# Minibinder design against a DUF2507 domain-containing protein

The target was a DUF2507 domain-containing protein from Bacillaceae, and its sequence may represent one domain of a larger protein.

Target sequence: MMLDIPQISQLSALLLEHVRNKGVPEMELQRAIREENIPFLNEISDDDYHYDELFTYAKRLGENLEKALLEGYTMKFNTKDGLQAWLSLKFGFEEGSDYRTEEEQIKDLVIGESERQSIESALADNWAMETVEERNEKDGQKVILHVSAWFDKPDL

The starting design was a helical minibinder of 66 residues.

Starting sequence: MNEELEVELDFLIRRAEKDPEALDEYFLAAIRLVLSYYRNSGSISEEDARSYIRYLFSEYLKVAKQ

Every structure and binding effect described here was computed, not measured.

The site had two main parts. The binder's first helix lay along the target's L11, L15, Y57 and L61, a hydrophobic patch bordered by H50 and charged residues such as D48, E53 and R60. Its second helix faced the target's F77, with D81, E104 and V147 nearby.

## 1. Position 37

In terms of predicted binding, Y to T at position 37 was a large step backward from the starting design. The binder's Y37 had packed against the target's F77, and with threonine the complex could not be modelled reliably. A short side chain probably could not replace that aromatic contact.

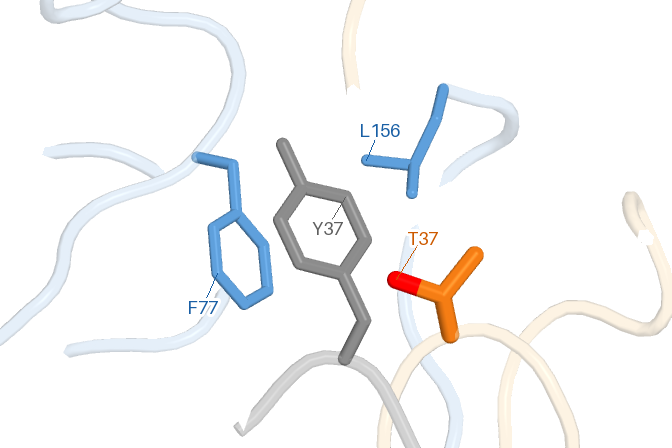
Y to T at position 37 near the target's F77 and L156, with the old side chain gray, the new one orange and target residues blue. Here and below, any dashes link polar atoms that lie close in one sampled model; the text goes by what most predictions agree on, which may be fewer bonds.

## 2. Position 36

For S to I at position 36, the takeaway was that predicted binding deteriorated sharply. The binder's S36 had also rested on the target's F77, but the mutant found no convincing placement. Although isoleucine is more hydrophobic, its branched side chain may have been too bulky for this spot.

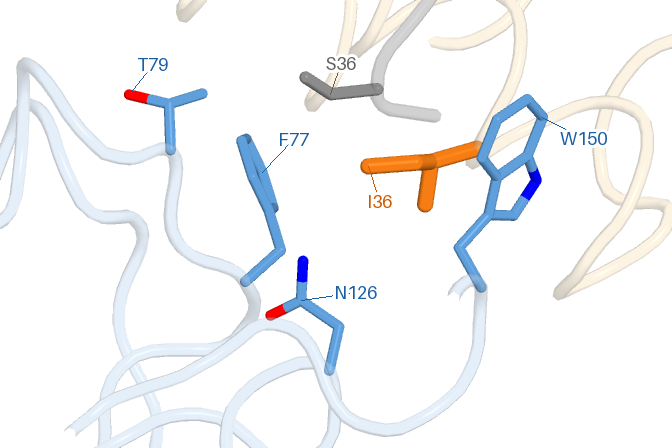
S to I at position 36, with the target's F77, T79, N126 and W150.

## 3. Position 10

When it came to D to W at position 10, modelled binding got much worse. The binder's D10 had packed on the target's Y57 and hydrogen-bonded to it. Tryptophan left the binding mode uncertain, plausibly because it traded a compact hydrogen-bond acceptor for a large ring.

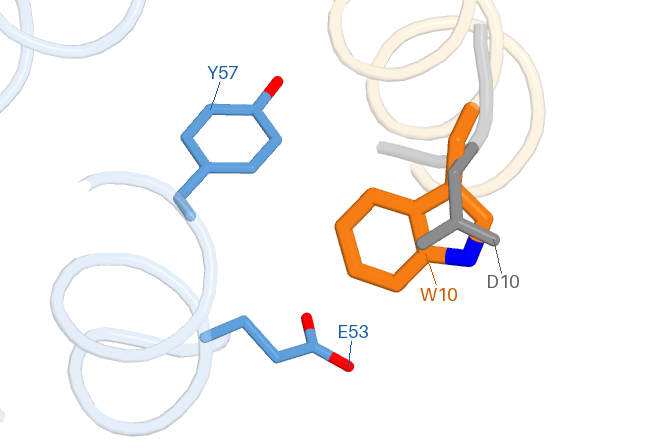
D to W at position 10, beside the target's E53 and Y57.

## 4. Positions 7, 39 and 41

The design with V to E at position 7, R to A at position 39 and S to R at position 41 was predicted to bind far more weakly than the starting design. No dependable complex emerged. The binder's V7 had nestled against the target's Y57, R60 and L61, R39 had formed salt bridges with the target's E103 and E104, and S41 had only grazed the target's F77 and F151. Burying a charge at position 7 could have been costly, but the mutations were not tested separately.

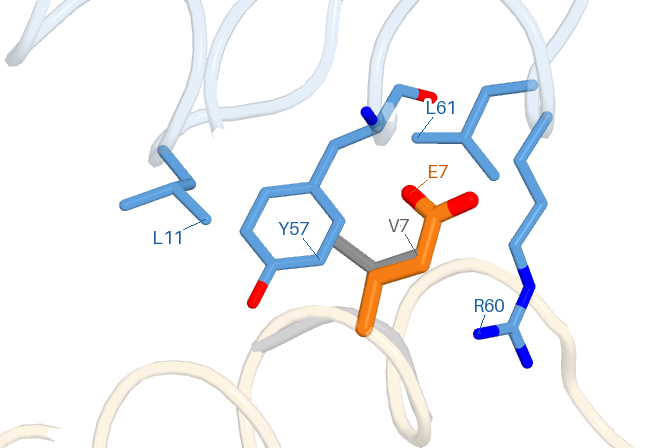
V to E at position 7, overlaid on the earlier pose, with the target's L11, Y57, R60 and L61.

## 5. Position 18

In terms of predicted binding, K to R at position 18 was a large improvement over the starting design. Lysine had simply packed on the target's H50. Arginine kept that contact, added a hydrogen bond to H50 and formed a salt bridge with the target's E53, which the binder's R14 gave up. Its broad guanidinium group probably let it engage both neighbors at once. This became the best design so far.

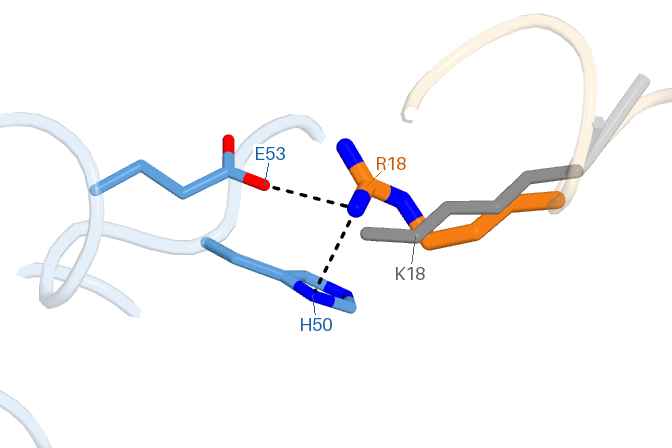
K to R at position 18, facing the target's H50 and E53.

## 6. Position 18

The takeaway for R to H at position 18 was a steep fall in predicted binding relative to the best design so far. Where arginine had linked the target's H50 and E53, histidine gave no trustworthy model of the complex. Being shorter and mostly uncharged, it probably could not do the same job.

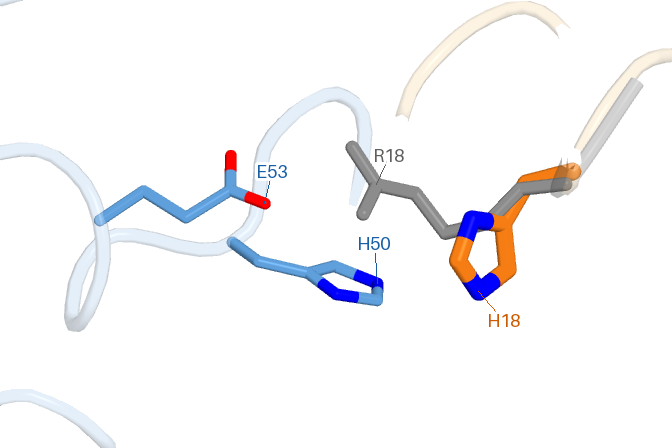
R to H at position 18, overlaid on the earlier pose, with the target's H50 and E53.

## 7. Position 11

With F to V at position 11, computed binding got much worse. The binder's F11 had spanned the target's L11, L15, Y49 and Y57, whereas valine reached only L11 and Y57 and lacked the backbone hydrogen bond to Y57. The binder's R15 also lost its hold on the target's D48 and Y49, and R18 its hydrogen bond to the target's H50. The ring appeared both to fill the hydrophobic patch and to steady the neighboring contacts.

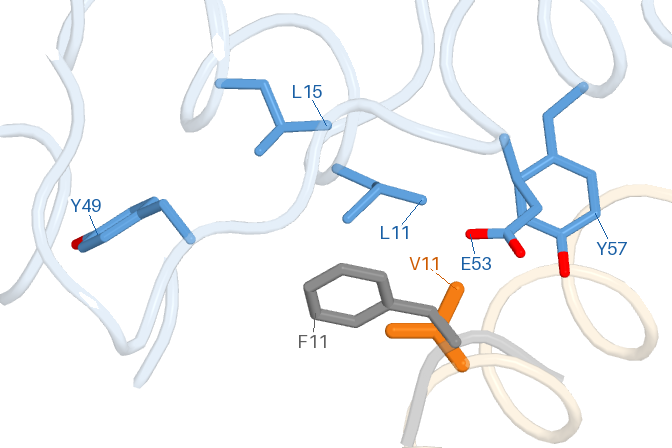
F to V at position 11, among the target's L11, L15, Y49, E53 and Y57.

## 8. Positions 4, 18 and 32

Against the best design so far, the one with E to R at position 4, R to Q at position 18 and R to Y at position 32 was expected to bind much more weakly. Its placement on the target was unresolved. The replaced residues had each made a salt bridge, to the target's K76, E53 and D81 respectively. Poorer charge matching was a likely cause, though no single mutation could be blamed.

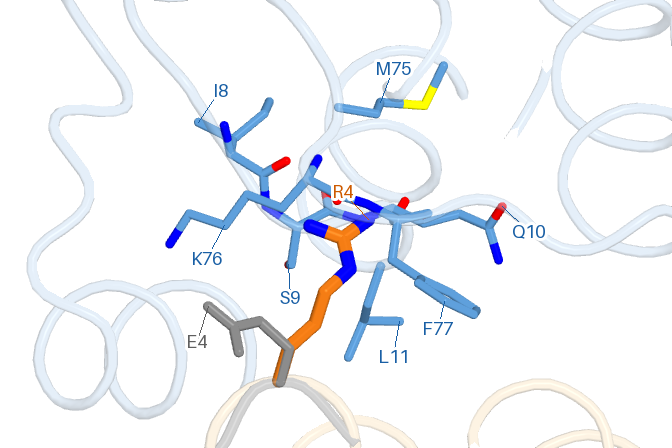
E to R at position 4, overlaid on the earlier pose, with target residues including Q10, L11 and K76.

## 9. Position 18

For predicted binding, R to N at position 18 was a major step backward from the best design so far. Arginine's contacts with the target's H50 and E53 gave way to an uncertain complex. Asparagine can form hydrogen bonds, but like histidine it lacks the reach and positive charge that seemed to matter here.

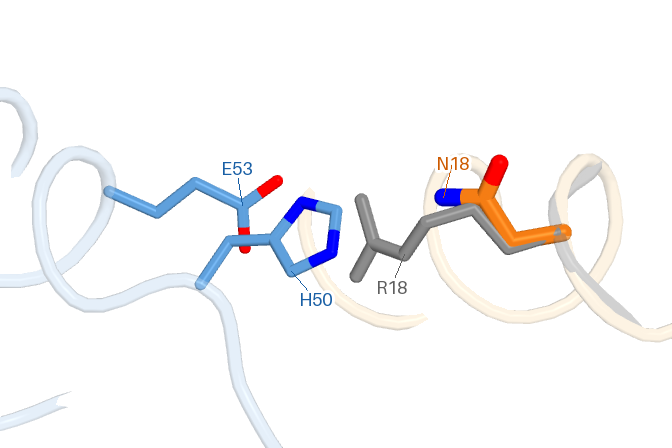
R to N at position 18, overlaid on the earlier pose, with the target's H50 and E53.

## 10. Position 40

The takeaway for N to Y at position 40 was that predicted binding improved. In the best design so far, the binder's N40 had packed only on the target's V147. Tyrosine also reached the target's F77 and E104, suggesting that its ring filled available space. Elsewhere, the binder's E3 gained a salt bridge with the target's R60. The mutation was carried forward alongside R18.

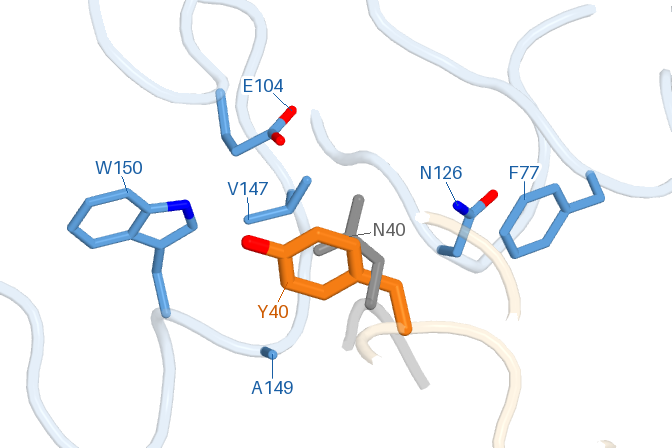
N to Y at position 40, with target residues including F77, E104, V147 and W150.

## 11. Positions 32, 36 and 39

When it came to R to Y at position 32, S to W at position 36 and R to A at position 39, modelled binding got far worse. No credible binding mode remained. The binder's R32 and R39 had paired with the target's D81 and E103, and tryptophan replaced a small residue against the target's F77. Crowding at position 36 would fit the isoleucine result, but the missing charges could equally have contributed.

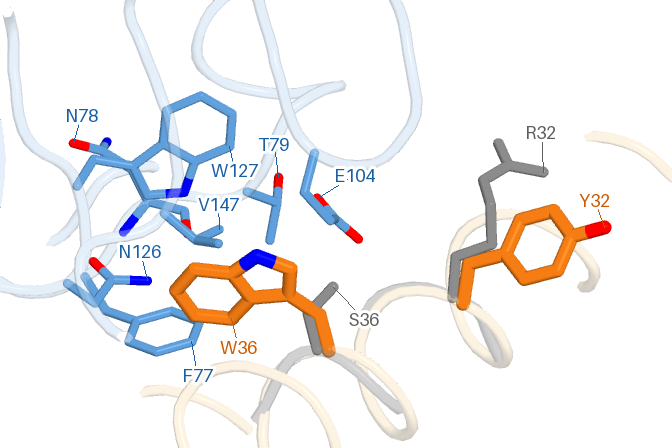
R to Y at position 32 and S to W at position 36, overlaid on the earlier pose, with target residues including F77, T79 and N126.

## 12. Position 11

The design with F to Y at position 11 was predicted to bind about as well as the best design so far. Tyrosine kept the contacts with the target's L11, L15 and Y57, exchanged Y49 for H50 and hydrogen-bonded to the H50 backbone. The binder's R14 regained its salt bridge with the target's E53, while the binder's E8 lost a hydrogen bond to the target's Q10. Gains and losses apparently balanced, and the mutation was not kept at this stage.

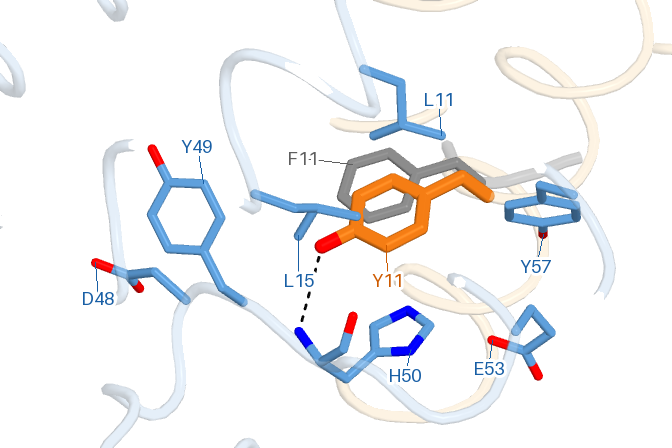
F to Y at position 11, with target residues including L11, L15, Y49, H50 and Y57.

## 13. Positions 11, 19 and 29

In terms of predicted binding, combining F to Y at position 11, D to K at position 19 and A to I at position 29 was an improvement over the best design so far. The binder's D19 and A29 had made no lasting contact with the target. Now K19 formed a salt bridge with the target's D48, and I29 packed on the target's D81. The binder's Y11 behaved as before, and R18 gained a salt bridge with the target's D52.

Since tyrosine alone had been neutral, the gain probably involved position 19, position 29 or both. Swapping an acid for a base should suit this acidic loop of the target, but that mutation was never isolated. All three were carried forward.

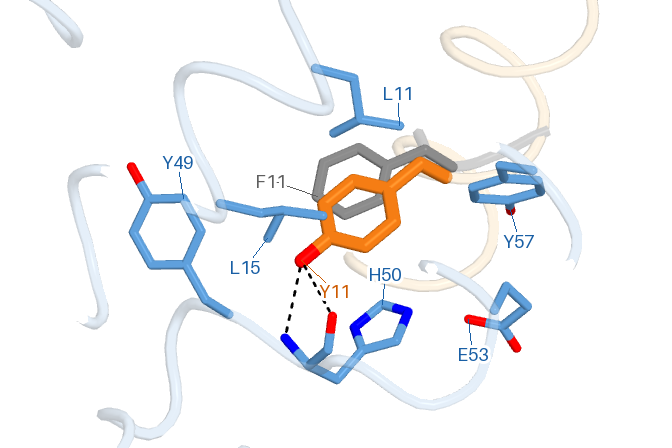
F to Y at position 11, surrounded by the target's L11, L15, Y49, H50, E53 and Y57.

## 14. Positions 8, 39 and 40

For E to L at position 8, R to K at position 39 and Y to R at position 40, the takeaway was a large loss of predicted binding. Leucine packed on the target's L11, as glutamate had. The binder's R39 had made a backbone hydrogen bond with the target's F151 and a salt bridge with D155, and lysine kept neither. The binder's R40 formed a salt bridge with the target's E104 but lacked tyrosine's packing on E104 and W150. The binder's L35 also left the target's L156, and E4 lost its salt bridge with the target's K76. The second helix seemed to have loosened, though the responsible mutation was unclear.

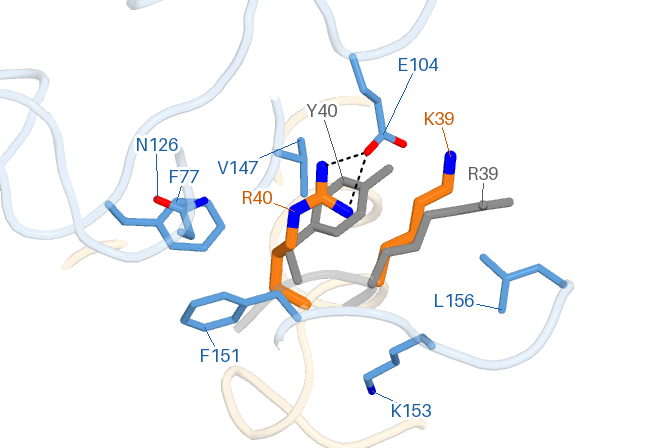
Y to R at position 40 and R to K at position 39, with target residues including F77, E104, V147 and F151.

## 15. Position 8

With E to S at position 8, computed binding stayed about where it was. Glutamate had packed on the target's L11, which serine only brushed. The binder's E4 shifted toward the target's S9, losing its packing on L61 and its salt bridge with K76. These contacts appeared to matter little, and the best design so far was retained.

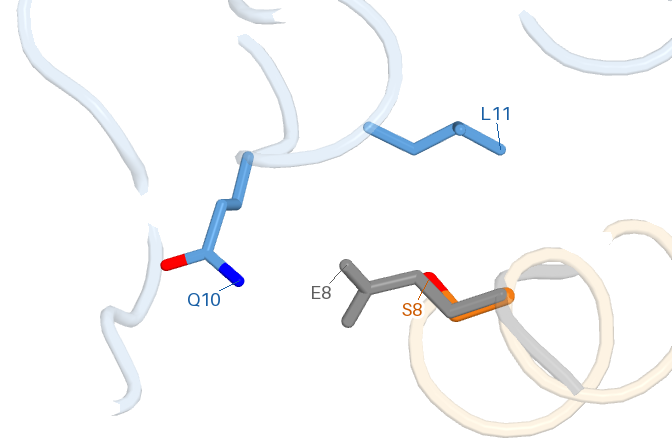
E to S at position 8, beside the target's Q10 and L11.

## 16. Positions 4, 8 and 33

The design with E to D at position 4, E to F at position 8 and L to I at position 33 was predicted to bind more weakly than the best design so far. The binder's D4 kept the salt bridge with the target's K76 but lost the packing on L61 and sat near the like-charged E63. The binder's F8 packed on the target's Q10 and L11, and I33 settled on the target's T79, which leucine had hardly reached. However, the binder's L35 and E46 lost contact with the target's L156, and Y38 lost its hydrogen bond to the target's P154 backbone. Repulsion and these distant losses may have outweighed the added packing, but the individual effects could not be separated.

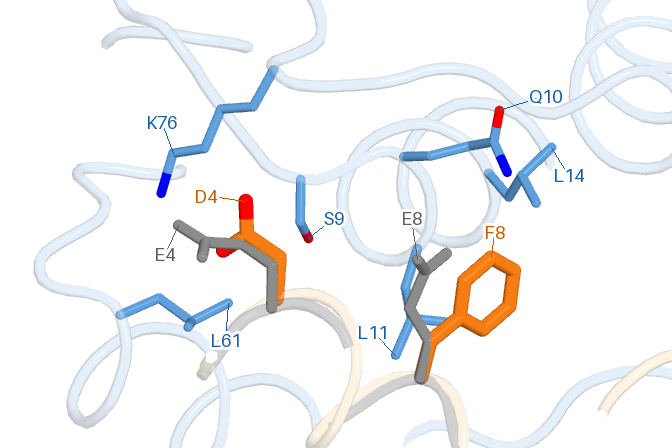
E to D at position 4 and E to F at position 8, with target residues including Q10, L11, L61 and K76.

## The final design and the target's preferences

Design 13 was the best overall, with a confidently modelled interface and far better predicted binding than the start. It carried F to Y at position 11, K to R at position 18, D to K at position 19, A to I at position 29 and N to Y at position 40.

Final sequence: MNEELEVELDYLIRRAERKPEALDEYFLIAIRLVLSYYRYSGSISEEDARSYIRYLFSEYLKVAKQ

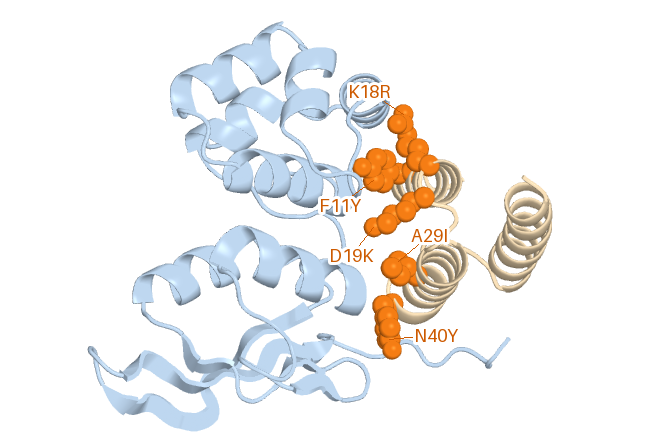
The whole final complex, with the target pale blue, the binder pale orange and the side chains that differ from the start as orange spheres.

On the binder's first helix, the predictions favored an aromatic ring, F or Y, at position 11 against the target's L11, L15 and Y57, and aspartate over tryptophan at position 10. They strongly favored arginine at position 18, beside the target's H50 and its acidic neighbors. Position 8 tolerated serine.

On the second helix, they favored a small residue at position 36 and tyrosines at positions 37 and 40, all against the target's F77. Support for the binder's V7, K19, I29, R32 and R39 was less direct, coming only from combined mutations. Contacts with the target's tail, from F151 to L156, also seemed worth preserving, since designs that lost them fared worse.

The predictions argued against shrinking the aromatic residues at positions 11 and 37, adding bulk at positions 10 and 36, or placing a short, neutral side chain at position 18.